Client: What surface of the ribonuclease VapC does this 92-residue minibinder cover?

Consultant: A mostly helical face, with hydrophobic side chains bordered by arginines and aspartates. All the structures and outcomes we discuss are computed, not measured.

Client: Here is the target: MYLLDTNVLSEIRKIRSSHTPPQFLAWFDSIRLDDCYLSVITLLEIEQGILRVRHRGGEAQFARLQRWLNDTVVPTFDSRILPIDRHTARICARLHVSDQRPYNDALIAATAIRNDLTLVTRNTRDFAELNVPLLNPFSDGL

And the starting binder: FDLQRFLRENPDYRRRFLPYLERAYREYRRLKREGVGLEASIKAALMILKEYIVESGLEPLFAGVSEDDMEEQLYNILLRYKADYQRRHRRR

Here is the predicted structure of the unmutated complex.
């Protein structure tokens, strides 16, 4: 059972292109999409990114990304978009005791821990000290 | 142009689309079982969905839409269908 981050979800969107790494294709082919989950924080990050594209005048890209989010991501994952409940918040607090950075990574890691999921991410370095199960589908066999 | 919105708003077109979507996903699954690569299996499924665009006379509506954007829309519909199919056929 997997918790996907923003970068992994974006790569799934692009699979039909010739630029998808073979390791990523092998991983995606090996899993069931209905075993994949998102954090509500990932939804937040995607929405922010889409709004920033529009703010920079990227109206065509904004329209494509908003369609992808609202008509594909949200309906596909539906109840598998996981909330931050009181238990998740307490886990996050223990992960983020002295850190002055934004809580996003700690909240995502806490969501994975709370729900017994493996966090799938390109940026395992960002999560290395958070004691969350990690999988990097991009770097297997670099 | 937004195909998913069009299909939501036009039930007759949506009804005709469903057999193409079922056929595309069936072909995708068949190719995967035969060991065809993921990208090639997706491409074959998208070709079936493009047949719907032609057979339904919808090509003019895509005139302002790049080939890449059209293929992305069809791929996203296929992904959503895949997730729904897997959920409906999950054994517990």
């Amino acid at each position: 059972m997997y918790l996907l981050d923003t970068n992994v979800l974006s790569e799934i969107r692009k699979i039909r292109s010739s630029h998808t790494p073979p390791q990523f294709l092998a991983w995606f082919d090996s899993i069931r999409l209905d075993d994949c989950y998102l954090s509500v924080i990932t939804l937040l990050e995607i929405e922010q990114g889409i709004l920033r594209v529009r703010h920079r005048g990227g109206e065509a890209q904004f329209a494509r990304l908003q369609r992808w989010l609202n008509d594909t991501v949200v309906p596909t994952f539906d109840s598998r978009i996981l909330p931050i409940d009181r238990h998740t918040a307490r886990i996050c607090a223990r992960l983020h005791v002295s850190d002055q950075r934004p809580y996003n990574d700690a909240l995502i890691a806490a969501t994975a821990i709370r729900n017994d999921l493996t966090l799938v991410t390109r940026n395992t370095r960002d999560f290395a000290e958070l004691n969350v199960p990690l999988l990097n589908p991009f770097s297997d066999g670099l | 142009f937004d195909l998913q919105r069009f299909l939501r708003e036009n039930p007759d077109y949506r009804r005709r689309f469903l057999p193409y979507l079922e056929r595309a996903y069936r072909e995708y699954r068949r190719l995967k079982r035969e060991g065809v690569g993921l990208e090639a299996s997706i491409k074959a499924a998208l070709m079936i969905l493009k047949e719907y665009i032609v057979e339904s006379g919808l090509e003019p509506l895509f005139a302002g839409v790049s080939e890449d954007d059209m293929e992305e829309q069809l791929y996203n519909i296929l992904l959503r269908y895949k997730a729904d199919y897997q959920r409906r056929h999950r054994r517990r």

The first round is Asp68Asn/Glu72Lys/Tyr75Phe, in the binder's helix 5. What happens?

Consultant: Predicted binding is sharply reduced. Asp68 and Glu72 lose their salt bridges to the target's Arg13, Arg16 and Arg64, and Phe75 lacks the hydroxyl that bonds to the backbone of target Ile12. Putting lysine among arginines probably hurts, though the changes cannot be separated.

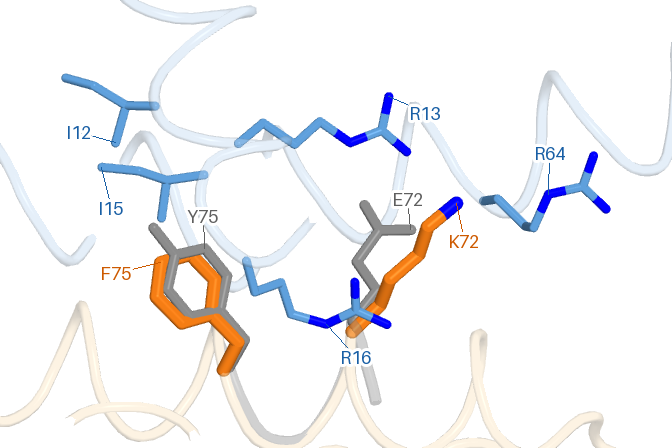
Tyr75Phe and Glu72Lys near target Ile12, Arg13, Arg16 and Arg64, with old side chains gray, new ones orange and target residues blue. Here and below, any dashes link polar atoms that lie close in one sampled model; only those that persist from model to model count as bonds in the text.

Client: And Asn76Gly, in the same helix?

Consultant: The modelled interaction gets stronger, making this the incumbent. Asn76 rests against the target's Thr72, which glycine only grazes, while binder Tyr75 and Leu79 gain contact with target Trp68. The helix may settle differently, but the contacts give no firm explanation.

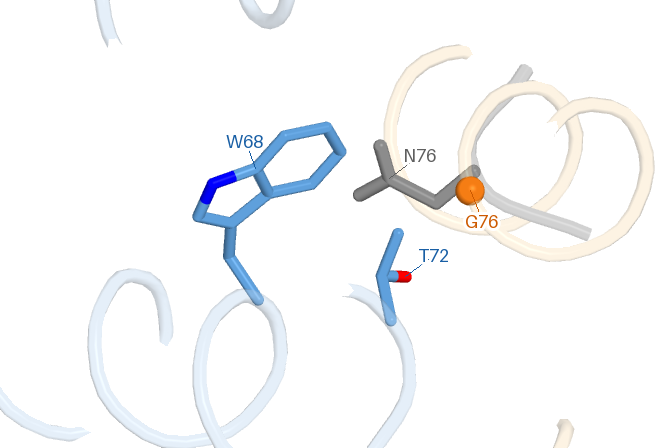
Asn76Gly beside target Trp68 and Thr72.

Client: What about His89Asn, at the end of that helix?

Consultant: Predicted binding is unchanged, and the incumbent stays. Neither side chain keeps steady contact with the target.

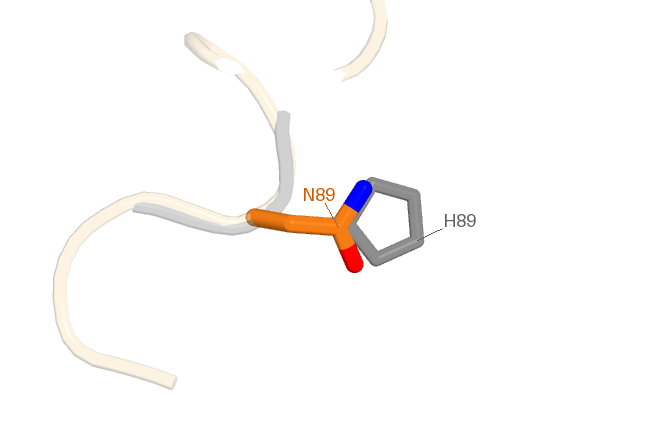
His89Asn, with no target residue close enough to draw.

Client: Leu38Met, in helix 3?

Consultant: It comes out level in the prediction and is not kept. Methionine covers the target's Ile15 and Phe28 as leucine does, and also reaches Asp29. Either hydrophobic side chain seems adequate.

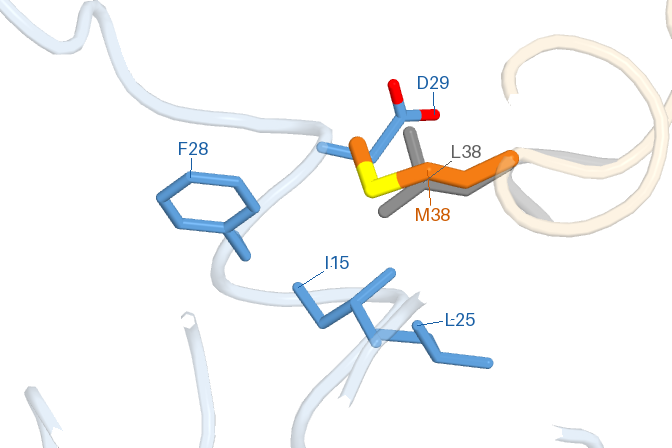
Leu38Met among target Ile15, Leu25, Phe28 and Asp29.

Client: How does Glu39Tyr/Glu72Asp/Gly76Lys fare?

Consultant: Predicted affinity falls steeply, and no reliable pose emerges. In the incumbent, Glu39 lies against the target's Leu25, Glu72 pairs with Arg13, Arg16 and Arg64, and Gly76 skims Trp68. A shorter acid might miss those arginines, or the larger residues might crowd the interface, but that is conjecture.

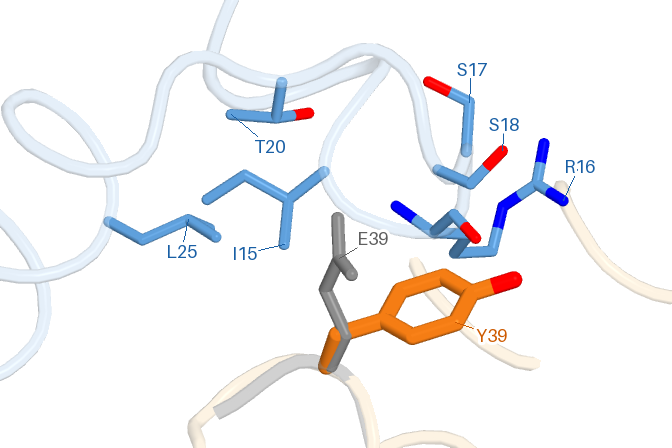
Glu39Tyr, laid onto the earlier design's pose, near target Ile15, Ser17 and Leu25.

Client: Leu79Ile/Ala83Ser/Arg90Pro, toward the binder's C terminus?

Consultant: The modelled interaction holds steady, so the incumbent stands. Ile79 touches the target's Thr72 instead of Trp68, and Ser83 adds hydrogen bonds to Arg80 and the Thr76 backbone. Pro90 gives up salt bridges with target Asp34 and Asp35. Gains and losses may cancel, or each may matter little.

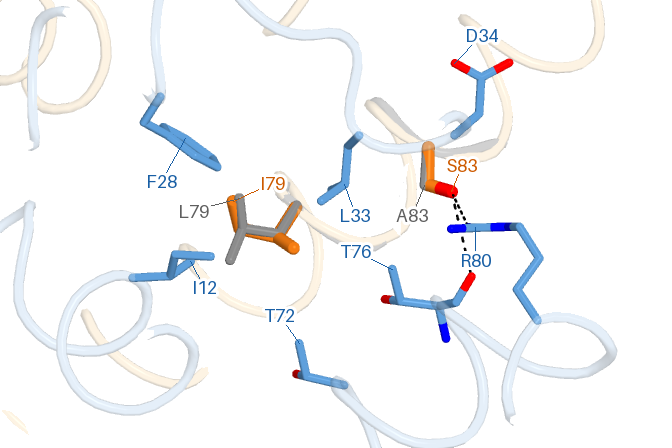
Leu79Ile and Ala83Ser near target Leu33, Thr72, Thr76 and Arg80.

Client: What does Asp2Asn/Arg5Lys/Glu39Gln do?

Consultant: Predicted binding is improved, and this becomes the incumbent. Asn2 replaces a like-charge encounter with the target's Asp71 by a hydrogen bond, while position 5 has no steady contact either way. Gln39 stays against target Leu25 and adds hydrogen bonds to the backbone of Ile15 and Ser17. An amide can donate to backbone carbonyls, as a carboxylate cannot, but this round singles out no one change.

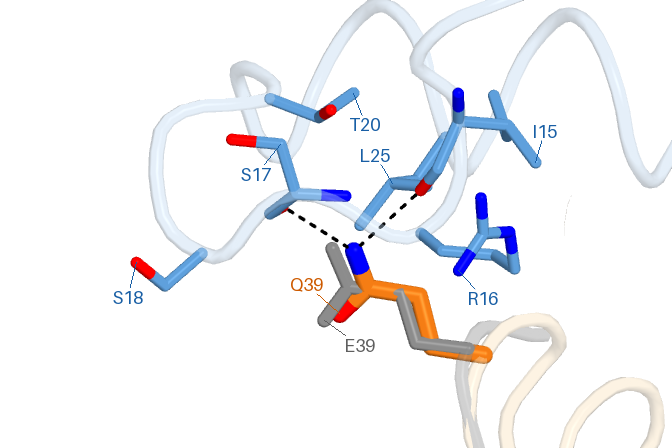
Glu39Gln beside target Ile15, Ser17 and Leu25.

Client: Asp69Asn, in helix 5?

Consultant: Predicted affinity barely moves, and Asp69 stays. Its salt bridge to the target's Arg67 becomes a hydrogen bond, and contact with Arg64 persists, so this charge appears dispensable.

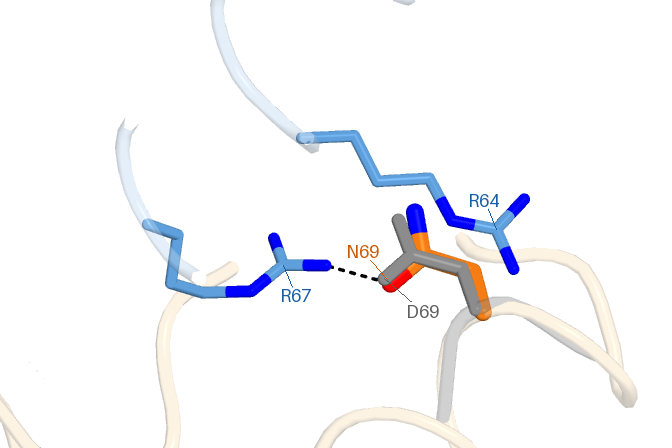
Asp69Asn beside target Arg64 and Arg67.

Client: And Gln86Gly, further along?

Consultant: It ties with the incumbent in the prediction and is set aside. Glycine retains the backbone hydrogen bond to the target's Arg32 but loses those to the backbone of Leu33 and Asp34. They apparently contribute little.

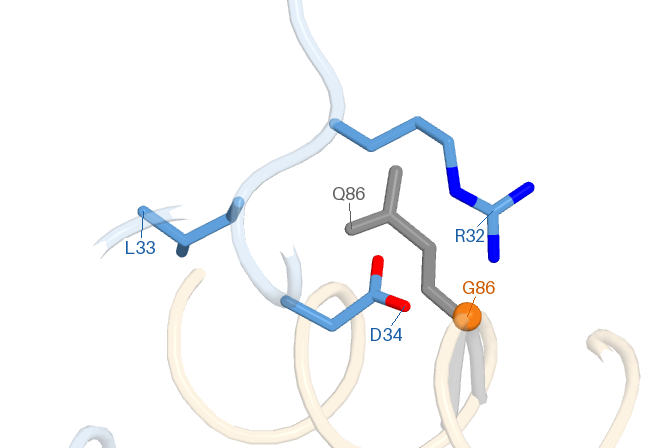
Gln86Gly next to target Arg32, Leu33 and Asp34.

Client: What comes of Leu79Trp?

Consultant: The modelled interaction gets weaker, so leucine stays. Leu79 sits against the target's Phe28, Leu33 and Trp68. Tryptophan leaves Trp68 and reaches Ile12, Thr72 and Phe77, while binder Tyr75 stops packing against Ile12 and Arg13, and binder Leu38 loses Ile15. The large ring probably displaces its neighbours.

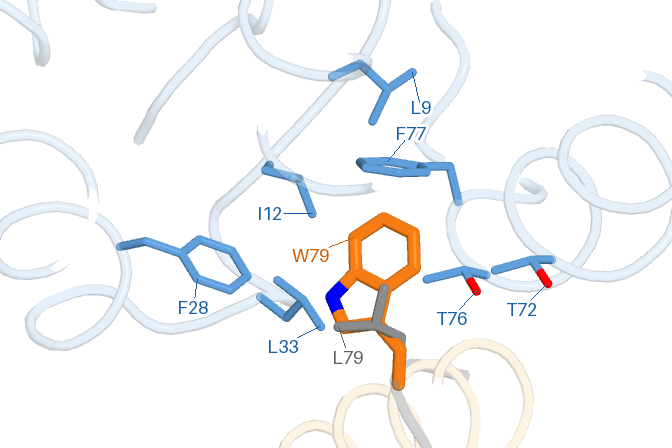
Leu79Trp among target Ile12, Phe28, Leu33, Thr72 and Phe77.

Client: Asn2Asp/Gln39Glu/Tyr75Phe?

Consultant: That comes out behind in the prediction and is dropped. Asp2 again faces the like charge of the target's Asp71, and Glu39 loses the backbone bonds to Ile15 and Ser17. Phe75 still touches target Ile15, Arg16 and Trp68 but lets go of Ile12 and Arg13. The lost hydrogen bonds are a plausible cause.

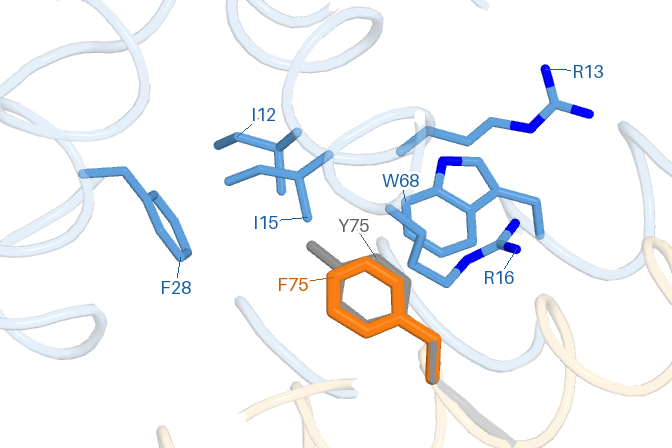
Tyr75Phe among target Ile12, Arg13, Ile15, Arg16 and Trp68.

Client: How about Gly76Gln?

Consultant: Predicted binding is essentially unchanged, and glycine stays. Glutamine lies against the target's Trp68 and Thr72, hydrogen bonding to the latter. Since a longer side chain fits, glycine's predicted advantage over asparagine is unlikely to be simply about size.

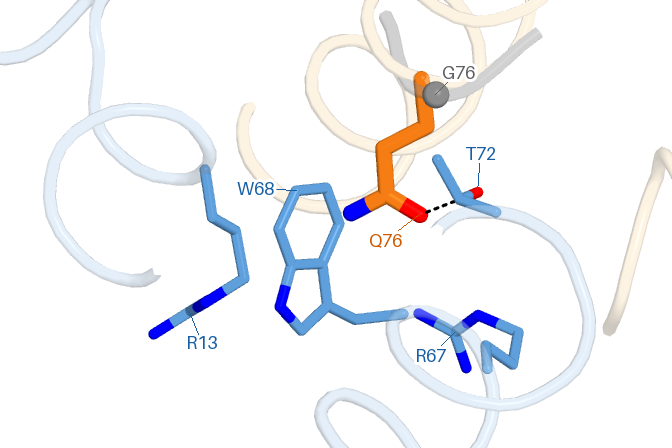
Gly76Gln beside target Trp68 and Thr72.

Client: Gln73Tyr/Tyr75Lys/Arg80Met, all in helix 5?

Consultant: It falls far behind in the prediction, with no dependable pose. In the incumbent, Gln73 only brushes the target's Arg67, and Arg80 rests on Pro75. Tyr75 is my suspect, because lysine trades a well-packed ring for a positive charge beside target Arg13 and Arg16.

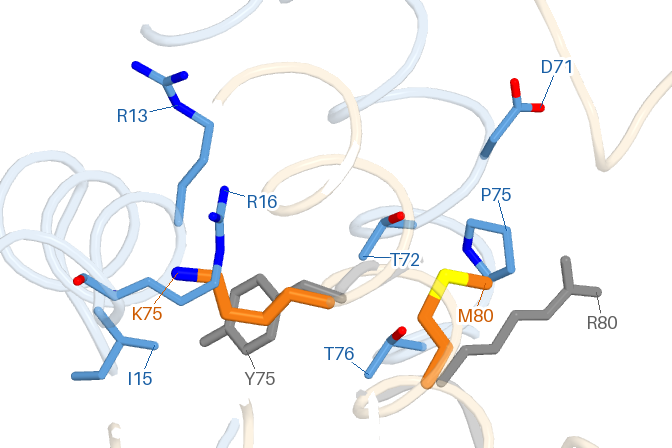
Tyr75Lys and Arg80Met, laid onto the earlier design's pose, near target Arg13, Arg16 and Pro75.

Client: And Asn2Asp alone?

Consultant: The modelled interaction is about the same, and Asn2 stays. Aspartate still touches the target's Arg67, and swapping the hydrogen bond to Asp71 for like-charge proximity costs little. That points to Gln39 as the likelier source of the Asp2Asn/Arg5Lys/Glu39Gln gain, although it is never tested alone.

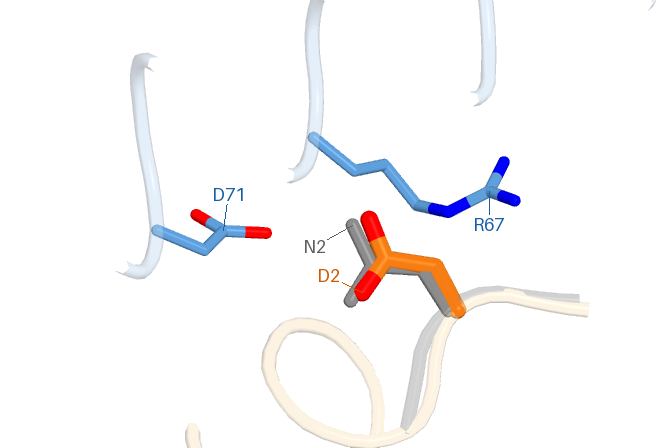
Asn2Asp beside target Arg67 and Asp71.

Client: What about Gln39His/Gln73Asn/Arg90Ile?

Consultant: Predicted affinity falls a long way, so the incumbent remains. His39 bonds to the backbone of the target's Arg16 instead of Ile15 and Ser17, and leaves Leu25. Asn73 still only brushes target Arg67, and Ile90 loses the salt bridges to Asp34 and Asp35. A design with Pro90 loses those without a net penalty, so I suspect position 39.

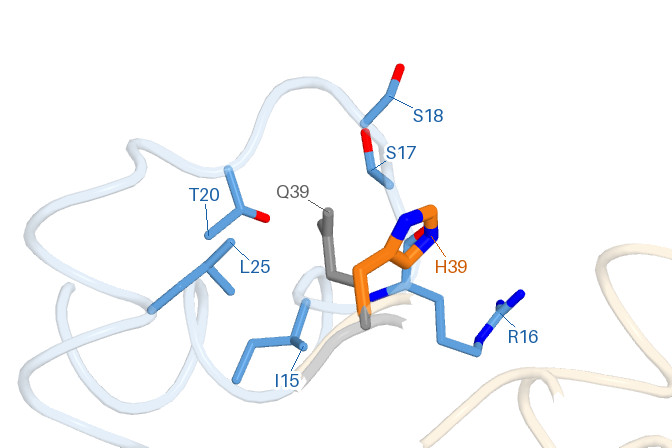
Gln39His near target Ile15, Arg16, Ser17 and Leu25.

Client: Asp69Asn/Arg80Val/Arg90Ala?

Consultant: Predicted binding is neither improved nor reduced, and none of it is kept. Asn69 hydrogen bonds to the target's Arg67, Val80 touches Thr72 as well as Pro75, and Ala90 abandons Asp34 and Asp35. These binder charges look optional, perhaps because they lie at the interface's rim.

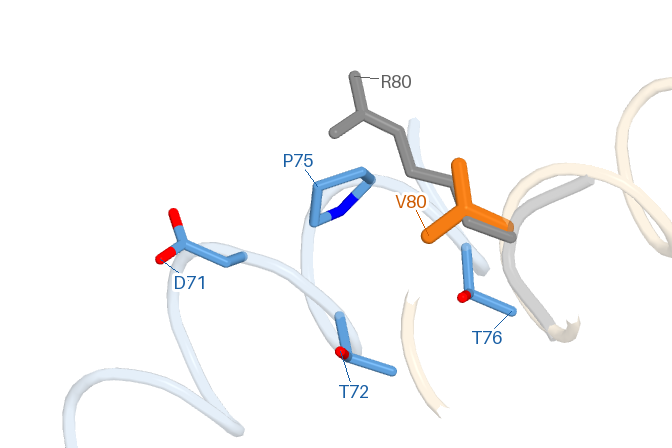
Arg80Val near target Thr72 and Pro75.

Client: Lys43Ala/Tyr52Phe/Ala83Gly?

Consultant: The prediction shows no real difference, leaving the incumbent in place. Positions 43 and 52, in helix 3, have no steady target contact before or after. Gly83 loosens the contact with target Leu33, which seems a minor one.

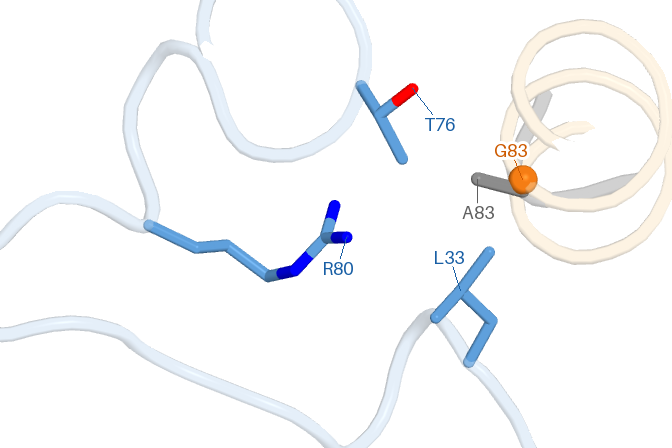
Ala83Gly near target Leu33, Thr76 and Arg80.

Client: And Gln39Met/Tyr75Val/Ile77Gln?

Consultant: The modelled interaction gets much weaker, and the changes are dropped. Met39 lies along the target's Arg16, Ser17 and Ser18 without glutamine's hydrogen bonds. Val75 merely grazes Arg16, giving up tyrosine's broad packing and its bond to Ile12. Position 77 has no steady contact either way, so the other two probably account for the loss.

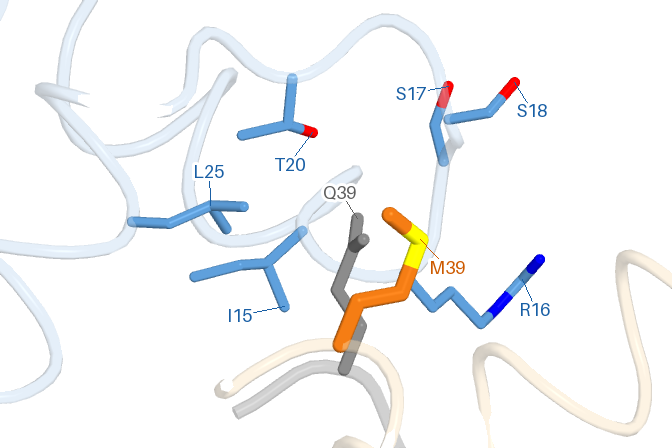
Gln39Met near target Arg16, Ser17 and Ser18.

Client: Which design is best overall?

Consultant: The incumbent carrying Asp2Asn/Arg5Lys/Glu39Gln/Asn76Gly, which comes out ahead of the start with a confidently predicted interface.

Its sequence is: FNLQKFLRENPDYRRRFLPYLERAYREYRRLKREGVGLQASIKAALMILKEYIVESGLEPLFAGVSEDDMEEQLYGILLRYKADYQRRHRRR

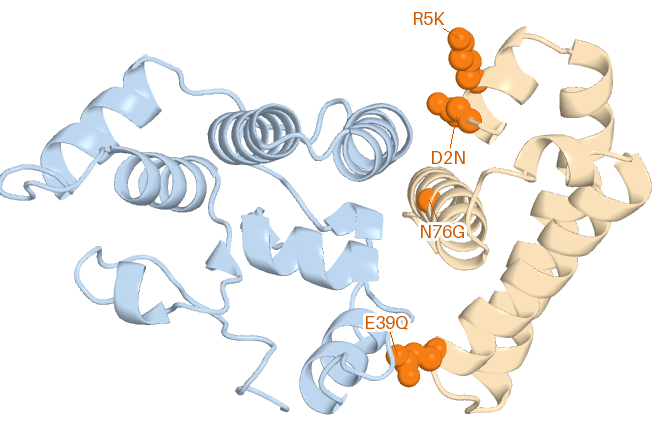
The final complex, with the target pale blue, the binder pale orange and side chains that differ from the start as orange spheres.

Client: So what does this target want from a binder?

Consultant: The predictions favor tyrosine at binder position 75, packed among the target's Ile12, Arg13, Ile15, Arg16 and Trp68 and bonded to the Ile12 backbone. They favor glutamine at 39 for the backbone of Ile15 and Ser17, and acids at 68 and 72 facing Arg13, Arg16 and Arg64. Every variant replacing any of these residues falls behind, though always with other changes alongside.

Medium-sized hydrophobic side chains suit binder positions 38 and 79, over the target's Ile15, Phe28 and Leu33. At 76, glycine is favored over asparagine, and glutamine does about as well as glycine. Binder positions 2, 69, 80, 83, 86, 89 and 90 tolerate substitution. The predictions argue against tryptophan at 79 and, less directly, against positive charge facing the target's arginines or any loss of the Tyr75 and Gln39 hydrogen bonds.